The nanobody covered a patch of β-strands and neighbouring loops on a thioesterase domain-containing protein from a Sporosarcina species, a surface that mixed small and hydrophobic side chains with charged ones. All structures and binding effects described here were computed rather than measured, and may be mistaken.

Target sequence: MGDVCVKTVVSDKVKNINNTLHGGAIVSLMDVAISSTLRSIHPEPVTTVSLTTNFINPAEFGKTVYASASIVDSKSRIRYVNSRVLDEDGKVIADGMGVFSLLKTNNKT

Starting nanobody: QVQLVESGGGLVQAGGSLRLSCAASGFTISWGGIAWYRQAPGKEREWVAAILFFGSITKYADSVKGRFTISRDNAKNTVYLQMNSLKPEDTAVYYCYVGEREDYWGQGTQVTVSA

Folding the sequences together gives this model.
């Protein structure tokens, strides 16, 4: 329900010699989508434990890609989160599953 | 298995409206993306509109913006394309599309707009 979507445009600064969005940029977008989703629900900072990604289709230069995440399960401070990246045409660019941890903050007033 | 079935096409006069439906089975549209494409005789298939994720993102080709609206009904696992102010240039076979690990296309529904 409270899914957060983030986006980026495949541009010159993230392109490789193949003129497609670099795989690392896709993973970074998914990480941001997951972190943003968790922070929309939890006051604690979050940290990435792992993020496994399957690259399905290339993200074409000049197109916008969108990432969203959905929490699958929660145990203690651990969150199991799926993420998916779609292009603006609705094609699946990548699927991912992340394990994230909520961190306890020091109280500072 | 994923199946996509389009309906709602027909013959309409310019300025009229039609509502297309794409009923999906074997695929839950709430998490993925569904798009509409169209193909006029002798032309390449062109993208028309898409609805992403839970419907939070909708996108339209410039040629249909303001006239077409894509929407969804999760209970029926169905996506709709409301086409208003139709023009003869909108005449085409309309297909719904899902691009998961494989590309899935419907059989198509004919839309004919007479002058």
């Amino acid at each position: 329900m409270g899914d957060v979507c983030v986006k980026t445009v495949v541009s010159d600064k993230v392109k490789n010699i193949n003129n497609t969005l670099h795989g690392g940029a896709i993973v970074s977008l998914m990480d941001v989508a997951i972190s943003s989703t968790l922070r929309s629900i939890h006051p604690e900072p979050v940290t990435t434990v792992s993020l496994t990604t399957n690259f399905i289709n290339p993200a074409e230069f000049g197109k916008t890609v969108y990432a969203s995440a959905s929490i699958v399960d929660s145990k203690s401070r651990i969150r199991y989160v799926n993420s998916r990246v779609l292009d603006e045409d609705g094609k699946v660019i990548a699927d991912g599953m992340g394990v994230f941890s909520l961190l306890k903050t020091n109280n500072k007033t | 298995q994923v199946q996509l079935v389009e309906s709602g096409g027909g013959l309409v006069q310019a300025g009229g409206s039609l509502r297309l439906s794409c009923a999906a089975s074997g695929f839950t549209i709430s998490w993925g993306g569904i798009a509409w494409y169209r193909q006029a005789p002798g032309k390449e298939r062109e993208w028309v509109a898409a609805i992403l994720f839970f419907g939070s993102i909708t996108k339209y080709a410039d040629s249909v913006k303001g006239r077409f609206t894509i929407s969804r009904d999760n209970a029926k696992n169905t996506v709709y394309l409301q086409m208003n102010s139709l023009k003869p240039e909108d005449t085409a076979v309309y297909y719904c599309y899902v691009g998961e690990r494989e590309d899935y296309w419907g059989q198509g529904t004919q839309v004919t707009v007479s002058a």

Residues were numbered sequentially along each chain, not by an antibody scheme. At the start, the binder's Trp31 (CDR1) and Leu52, Phe53 and Ile57 (CDR2) lay against the target's strands, and framework Trp47 met the target's loop residue Asp89. In CDR3, Gly99 made a backbone hydrogen bond with the target's Val92, and Glu100 formed a salt bridge with its Arg84. Each design was made from, and compared with, the best one so far, called the parent sequence.

With G99S in place, predicted binding rose. Glycine in this CDR3 position had offered only its backbone to the target's Val92. Serine also hydrogen-bonded to the Val92 backbone and added contact with the target's Lys91. Elsewhere, the binder's Trp47 gained a hydrogen bond to the backbone of the target's Asp89, and its Ala50 settled against the same residue. A small polar side chain may have seated the binder more closely on this loop. G99S entered the parent sequence.

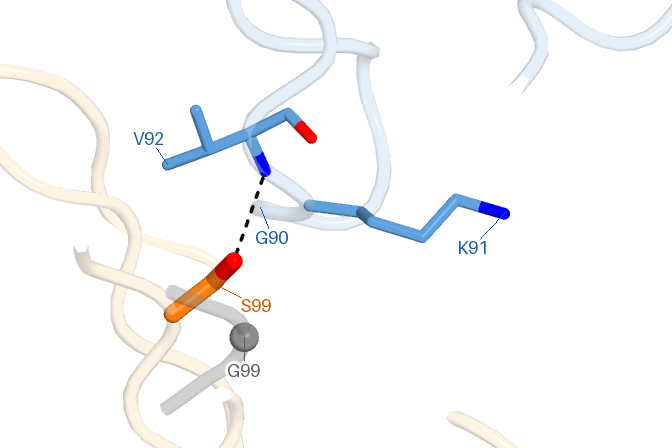
G99S beside the target's Gly90, Lys91 and Val92, with the old side chain gray, the new one orange and target residues blue. Each close-up shows one of several predicted models, with close polar atoms joined by dashes; some don't hold up in repeat predictions, and the text doesn't count them.

The modeled complex suggested that I57S, versus the parent sequence, loosened binding. Isoleucine in CDR2 had rested against the target's Tyr66, whereas serine made no lasting contact. A branched hydrocarbon can cover an aromatic ring, and serine was probably too short and polar to do so. Ile57 was retained.

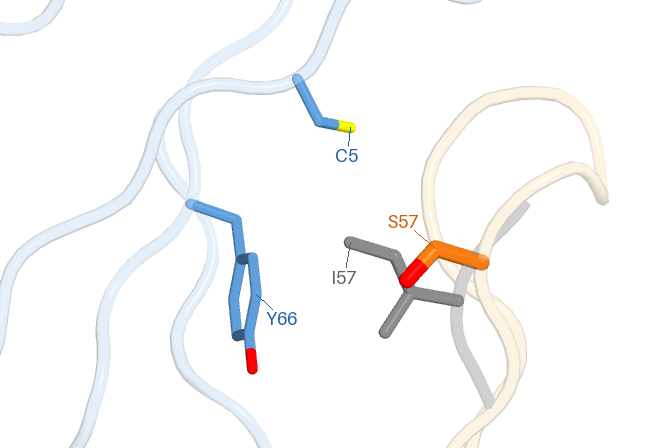
I57S with the target's Cys5 and Tyr66.

When G32E+F54W was introduced into the parent sequence, predicted binding improved. In CDR1, Glu32 only grazed the target's Arg84 and Leu86, as glycine had. In CDR2, Phe54 had lacked a steady partner, but the larger tryptophan reached the target's Ser70. That was the visible gain, although this design alone could not divide the credit between the substitutions. Both were carried forward.

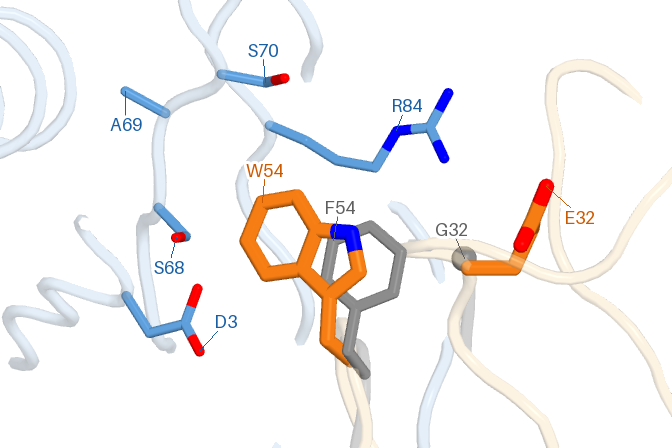
G32E+F54W with the target's Asp3, Ser68, Ala69, Ser70 and Arg84.

G33W was predicted to make a far worse binder. Gly33 in CDR1 had sat just within reach of the target's Leu86 and Gly90, and with tryptophan there the complex could not be modeled reliably. A large ring system likely had no room where glycine had allowed a close approach. The substitution was dropped.

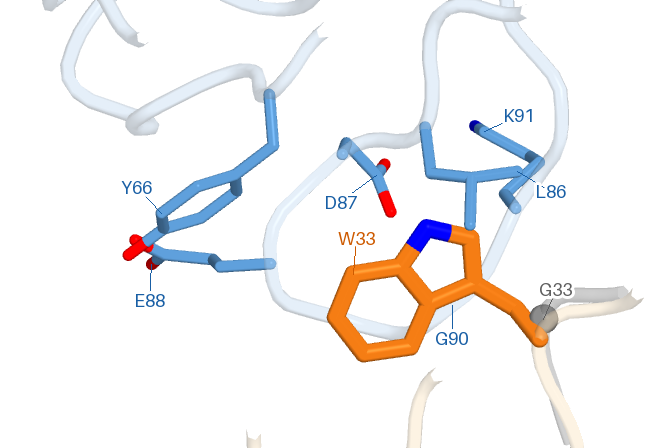
G33W laid onto the earlier design's pose, with the target's Tyr66, Leu86, Asp87, Glu88, Gly90 and Lys91.

The predicted outcome for Y97F, against the parent sequence, was a wash. Tyr97, at the base of CDR3, had brushed the target's Gly90 and Lys91. Phenylalanine brushed only Gly90, while the binder's Asp103 picked up a salt bridge with Lys91. Either the hydroxyl contributed little or the new ion pair offset its loss. The parent sequence kept Tyr97.

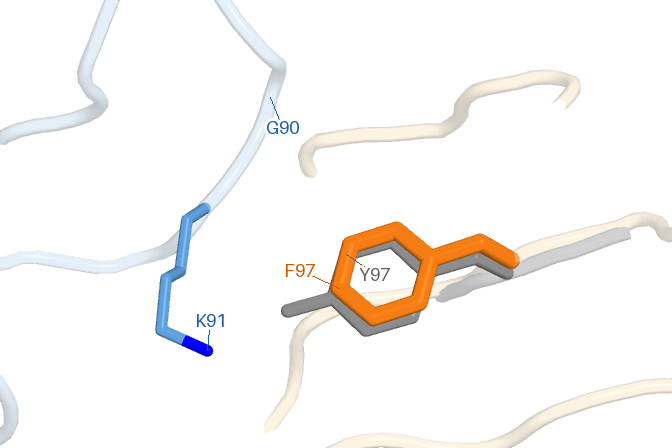
Y97F with the target's Gly90 and Lys91.

The W31A variant was compared with the parent sequence, and its predicted binding was much worse. The CDR1 tryptophan had spread across the target's Ala69, Ser70, Asn82, Ser83 and Arg84, while alanine managed only a faint touch on Leu86. The binder's Trp54 also lost Ser70, and a new salt bridge from its Glu32 to Arg84 did not compensate. The broad, flat indole seemed to be an anchor on these strands, and it stayed.

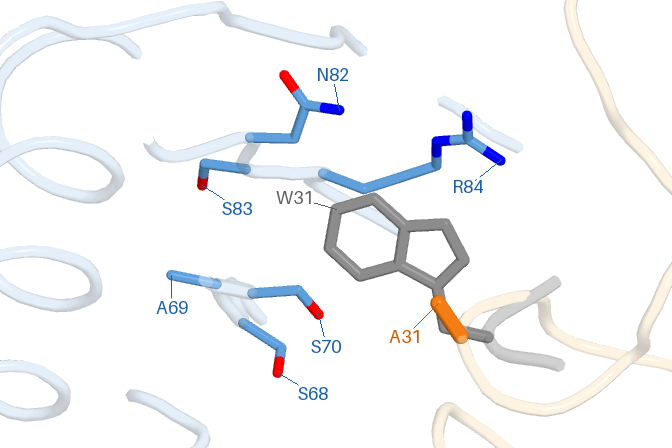
W31A with the target's Ser68, Ala69, Ser70, Asn82, Ser83 and Arg84.

With F53H in place, predicted binding fell sharply. Phe53 in CDR2 had nestled among the target's Cys5, Tyr66, Ala67, Ser68, Arg84 and Leu86, and the histidine variant yielded no dependable bound arrangement. Histidine is smaller and more polar, so it may have filled this largely hydrophobic spot poorly and left its nitrogens without partners. Phe53 was kept.

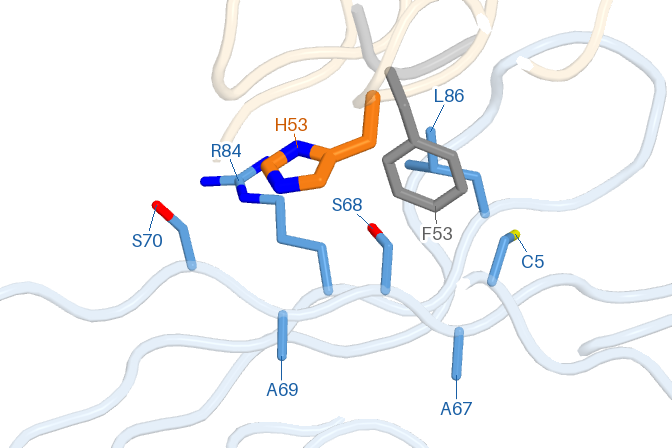
F53H with the target's Cys5, Ala67, Ser68, Ala69, Ser70, Arg84 and Leu86.

The model suggested that E32Y weakened binding relative to the parent sequence. Tyrosine lay against the target's Arg84, which glutamate had only skimmed, and the binder's Glu100 lost its salt bridge to that arginine. The ring may have crowded Arg84, and it also removed a negative charge from its surroundings. The substitution was not adopted.

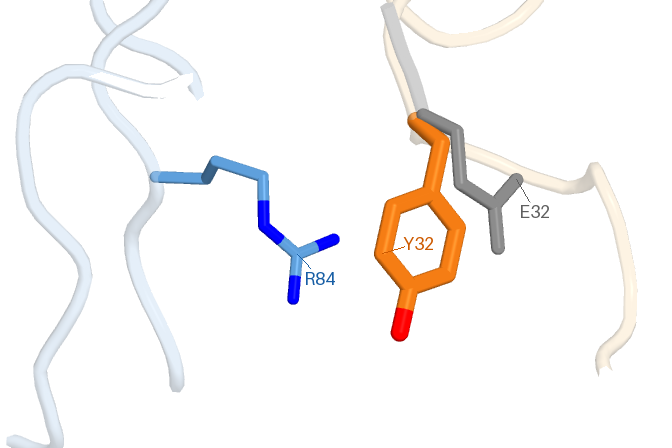
E32Y with the target's Arg84.

When E100M was introduced, predicted binding improved. The CDR3 glutamate gave up its salt bridge with the target's Arg84, and methionine made only light contact with the target's Ile56 and Val92. Those contacts did not fully explain the gain. Exposed ion pairs often contribute little once the cost of shedding water is paid, and a flexible nonpolar chain may have suited these hydrophobic neighbours better. E100M joined the parent sequence.

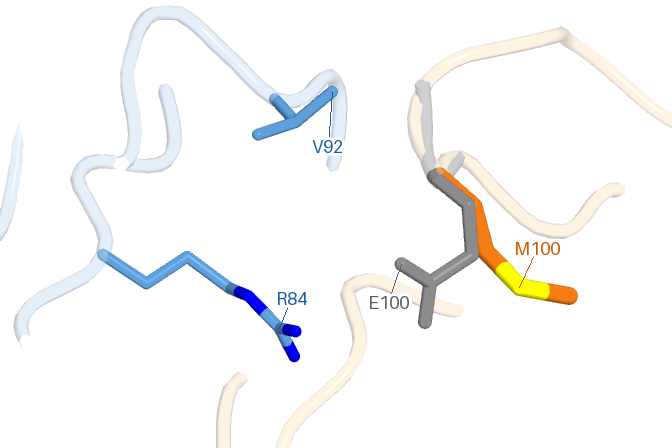
E100M with the target's Arg84 and Val92.

E32F was expected to give a weaker binder. Like tyrosine, phenylalanine pressed against the target's Arg84 where glutamate had made only glancing contact. This time there was no Glu100 salt bridge to lose, so the common cause was more plausibly the added bulk or the missing negative charge beside the arginine. Glu32 remained.

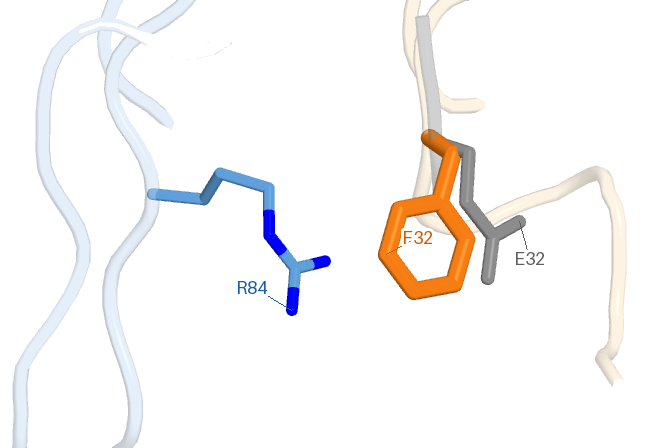
E32F with the target's Arg84.

For A35L, the computed outcome against the parent sequence was a heavy loss. Ala35, at the end of CDR1, had just reached the target's Asp89, and with leucine no convincing complex emerged. The larger side chain may have obstructed that target loop or disturbed the binder's own packing. Alanine was retained.

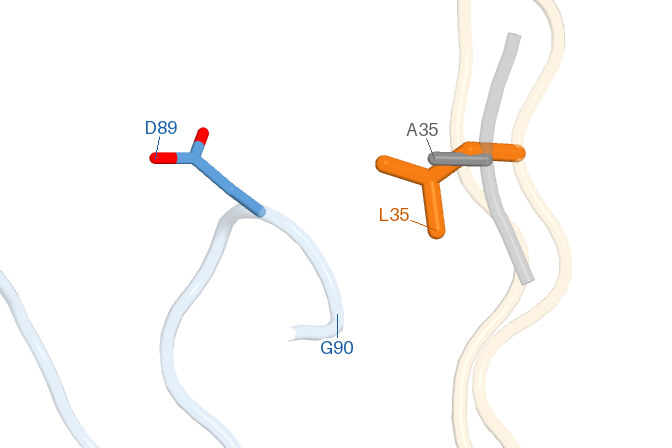
A35L with the target's Asp89 and Gly90.

The W54F variant was judged worse than the parent sequence in predicted binding. Returning this CDR2 position to phenylalanine exchanged the contact with the target's Ser70 for a marginal one with Asp3. Because Glu32 was still present, this isolated a benefit from Trp54, probably owed to its larger ring system. Tryptophan stayed.

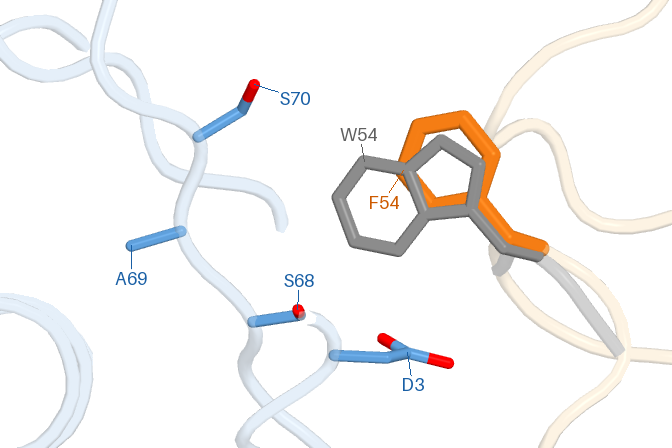
W54F with the target's Asp3, Ser68, Ala69 and Ser70.

With R101L in place, predicted binding stayed level. Arg101 in CDR3 had lain along the target's Ile56 and formed a salt bridge with Asp95, and leucine preserved only the Ile56 contact. The nonpolar part of the side chain therefore seemed sufficient, with the ion pair adding little overall. The parent sequence kept Arg101.

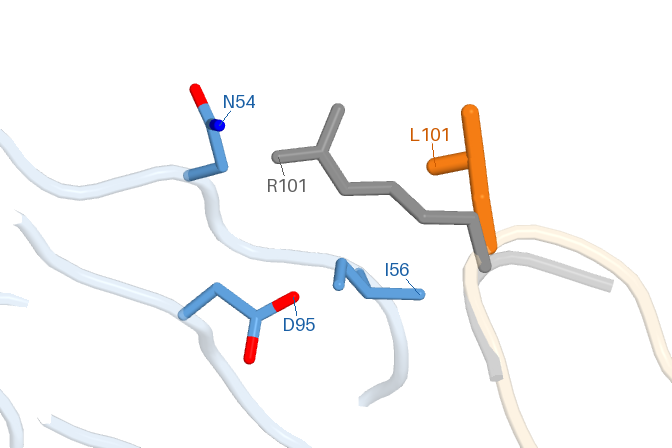
R101L with the target's Asn54, Ile56 and Asp95.

Modeling indicated that W31F+W54F loosened binding versus the parent sequence. Phe31 still covered the target's Ser70, Asn82, Ser83 and Arg84, but lost Ala69 and the hydrogen bond that the Trp31 backbone had made to Arg84. Phe54 held on to Ser70 in this model. Since W54F had been unfavorable alone, the decline could not be pinned on W31F, though phenylalanine seemed to preserve far more of the anchor than alanine had. Neither substitution was kept.

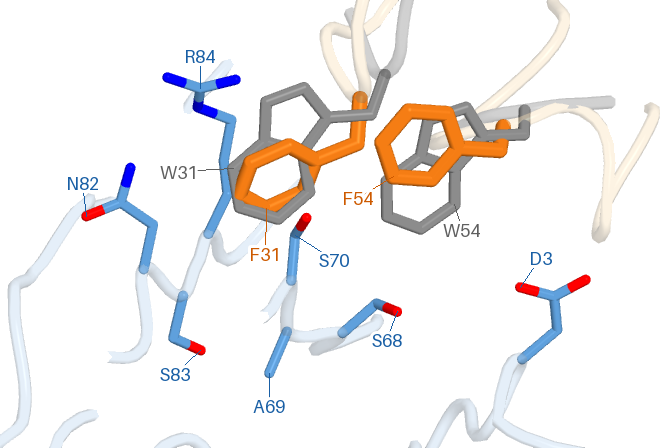
W31F+W54F with the target's Asp3, Ser68, Ala69, Ser70, Asn82, Ser83 and Arg84.

When F53L was introduced into the parent sequence, predicted binding was greatly weakened. Leucine kept the target's Cys5 and Tyr66 but no longer reached Ala67, Ser68, Arg84 or Leu86. The binder's other residues shifted too: Trp31 lost its backbone hydrogen bond to Arg84, Trp54 moved from Ser70 to Ser68, and Ile57 left Cys5. Taken with the histidine result, this suggested that the site needed a ring both large and nonpolar. Phe53 was again retained.

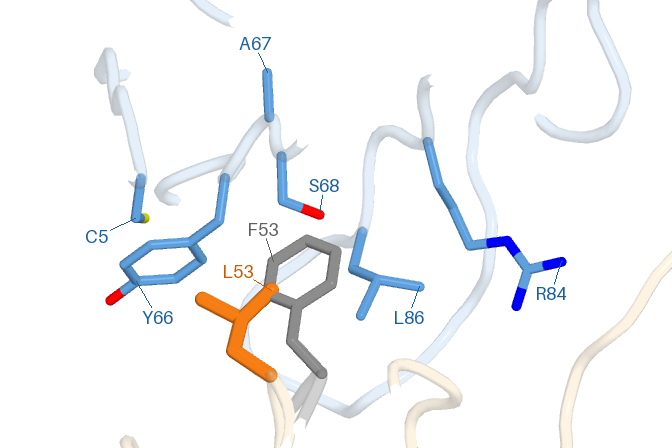
F53L with the target's Cys5, Tyr66, Ala67, Ser68, Arg84 and Leu86.

I57T+D103N produced what was predicted to be a poorer binder. Threonine still met the target's Tyr66 but lost the contact isoleucine had made with Cys5. Position 103 in CDR3 had no stable partner as either aspartate or asparagine. The earlier serine result made the smaller, more polar residue at 57 the likelier cause, but the substitutions were not separated. Both were discarded.

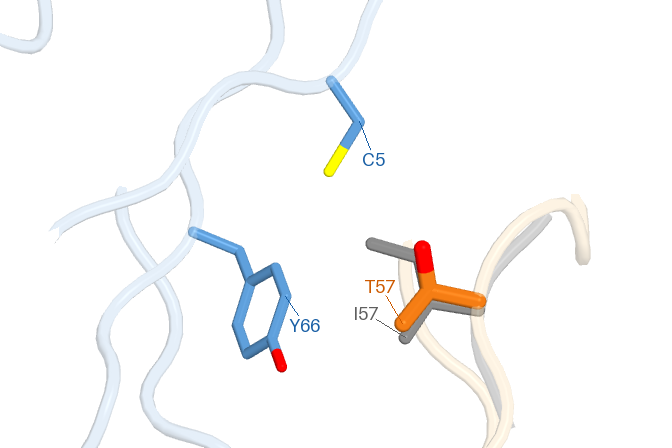
The I57T substitution with the target's Cys5 and Tyr66.

The best design overall carried G32E+F54W+G99S+E100M. It was predicted to bind far better than the starting nanobody, and its interface was modeled with confidence.

Final nanobody: QVQLVESGGGLVQAGGSLRLSCAASGFTISWEGIAWYRQAPGKEREWVAAILFWGSITKYADSVKGRFTISRDNAKNTVYLQMNSLKPEDTAVYYCYVSMREDYWGQGTQVTVSA

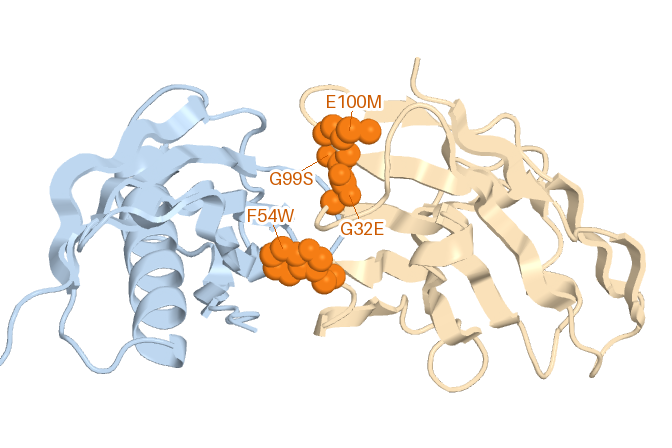
The whole final complex, with the target pale blue, the binder pale orange and side chains that differ from the start as orange spheres.

The predictions favored large nonpolar side chains over the target's strands. The binder's Trp31, across Ala69, Ser70 and Asn82 to Arg84, and its Phe53, between Cys5, Tyr66, Arg84 and Leu86, appeared to carry the interface. Trp54 at the target's Ser70 and Ile57 on Cys5 and Tyr66 supported them. In CDR3, the models preferred a small polar serine at 99 against the target's Lys91 and Val92, and methionine over glutamate at 100, while positions 97 and 101 tolerated the hydrophobic replacements tried.

They disfavored smaller or more polar residues at the main hydrophobic contacts, bulk at binder positions 33 and 35 near the target's loop around Asp89, and an aromatic ring in place of Glu32 beside the target's Arg84. Close fit generally counted for more in the predictions than added salt bridges.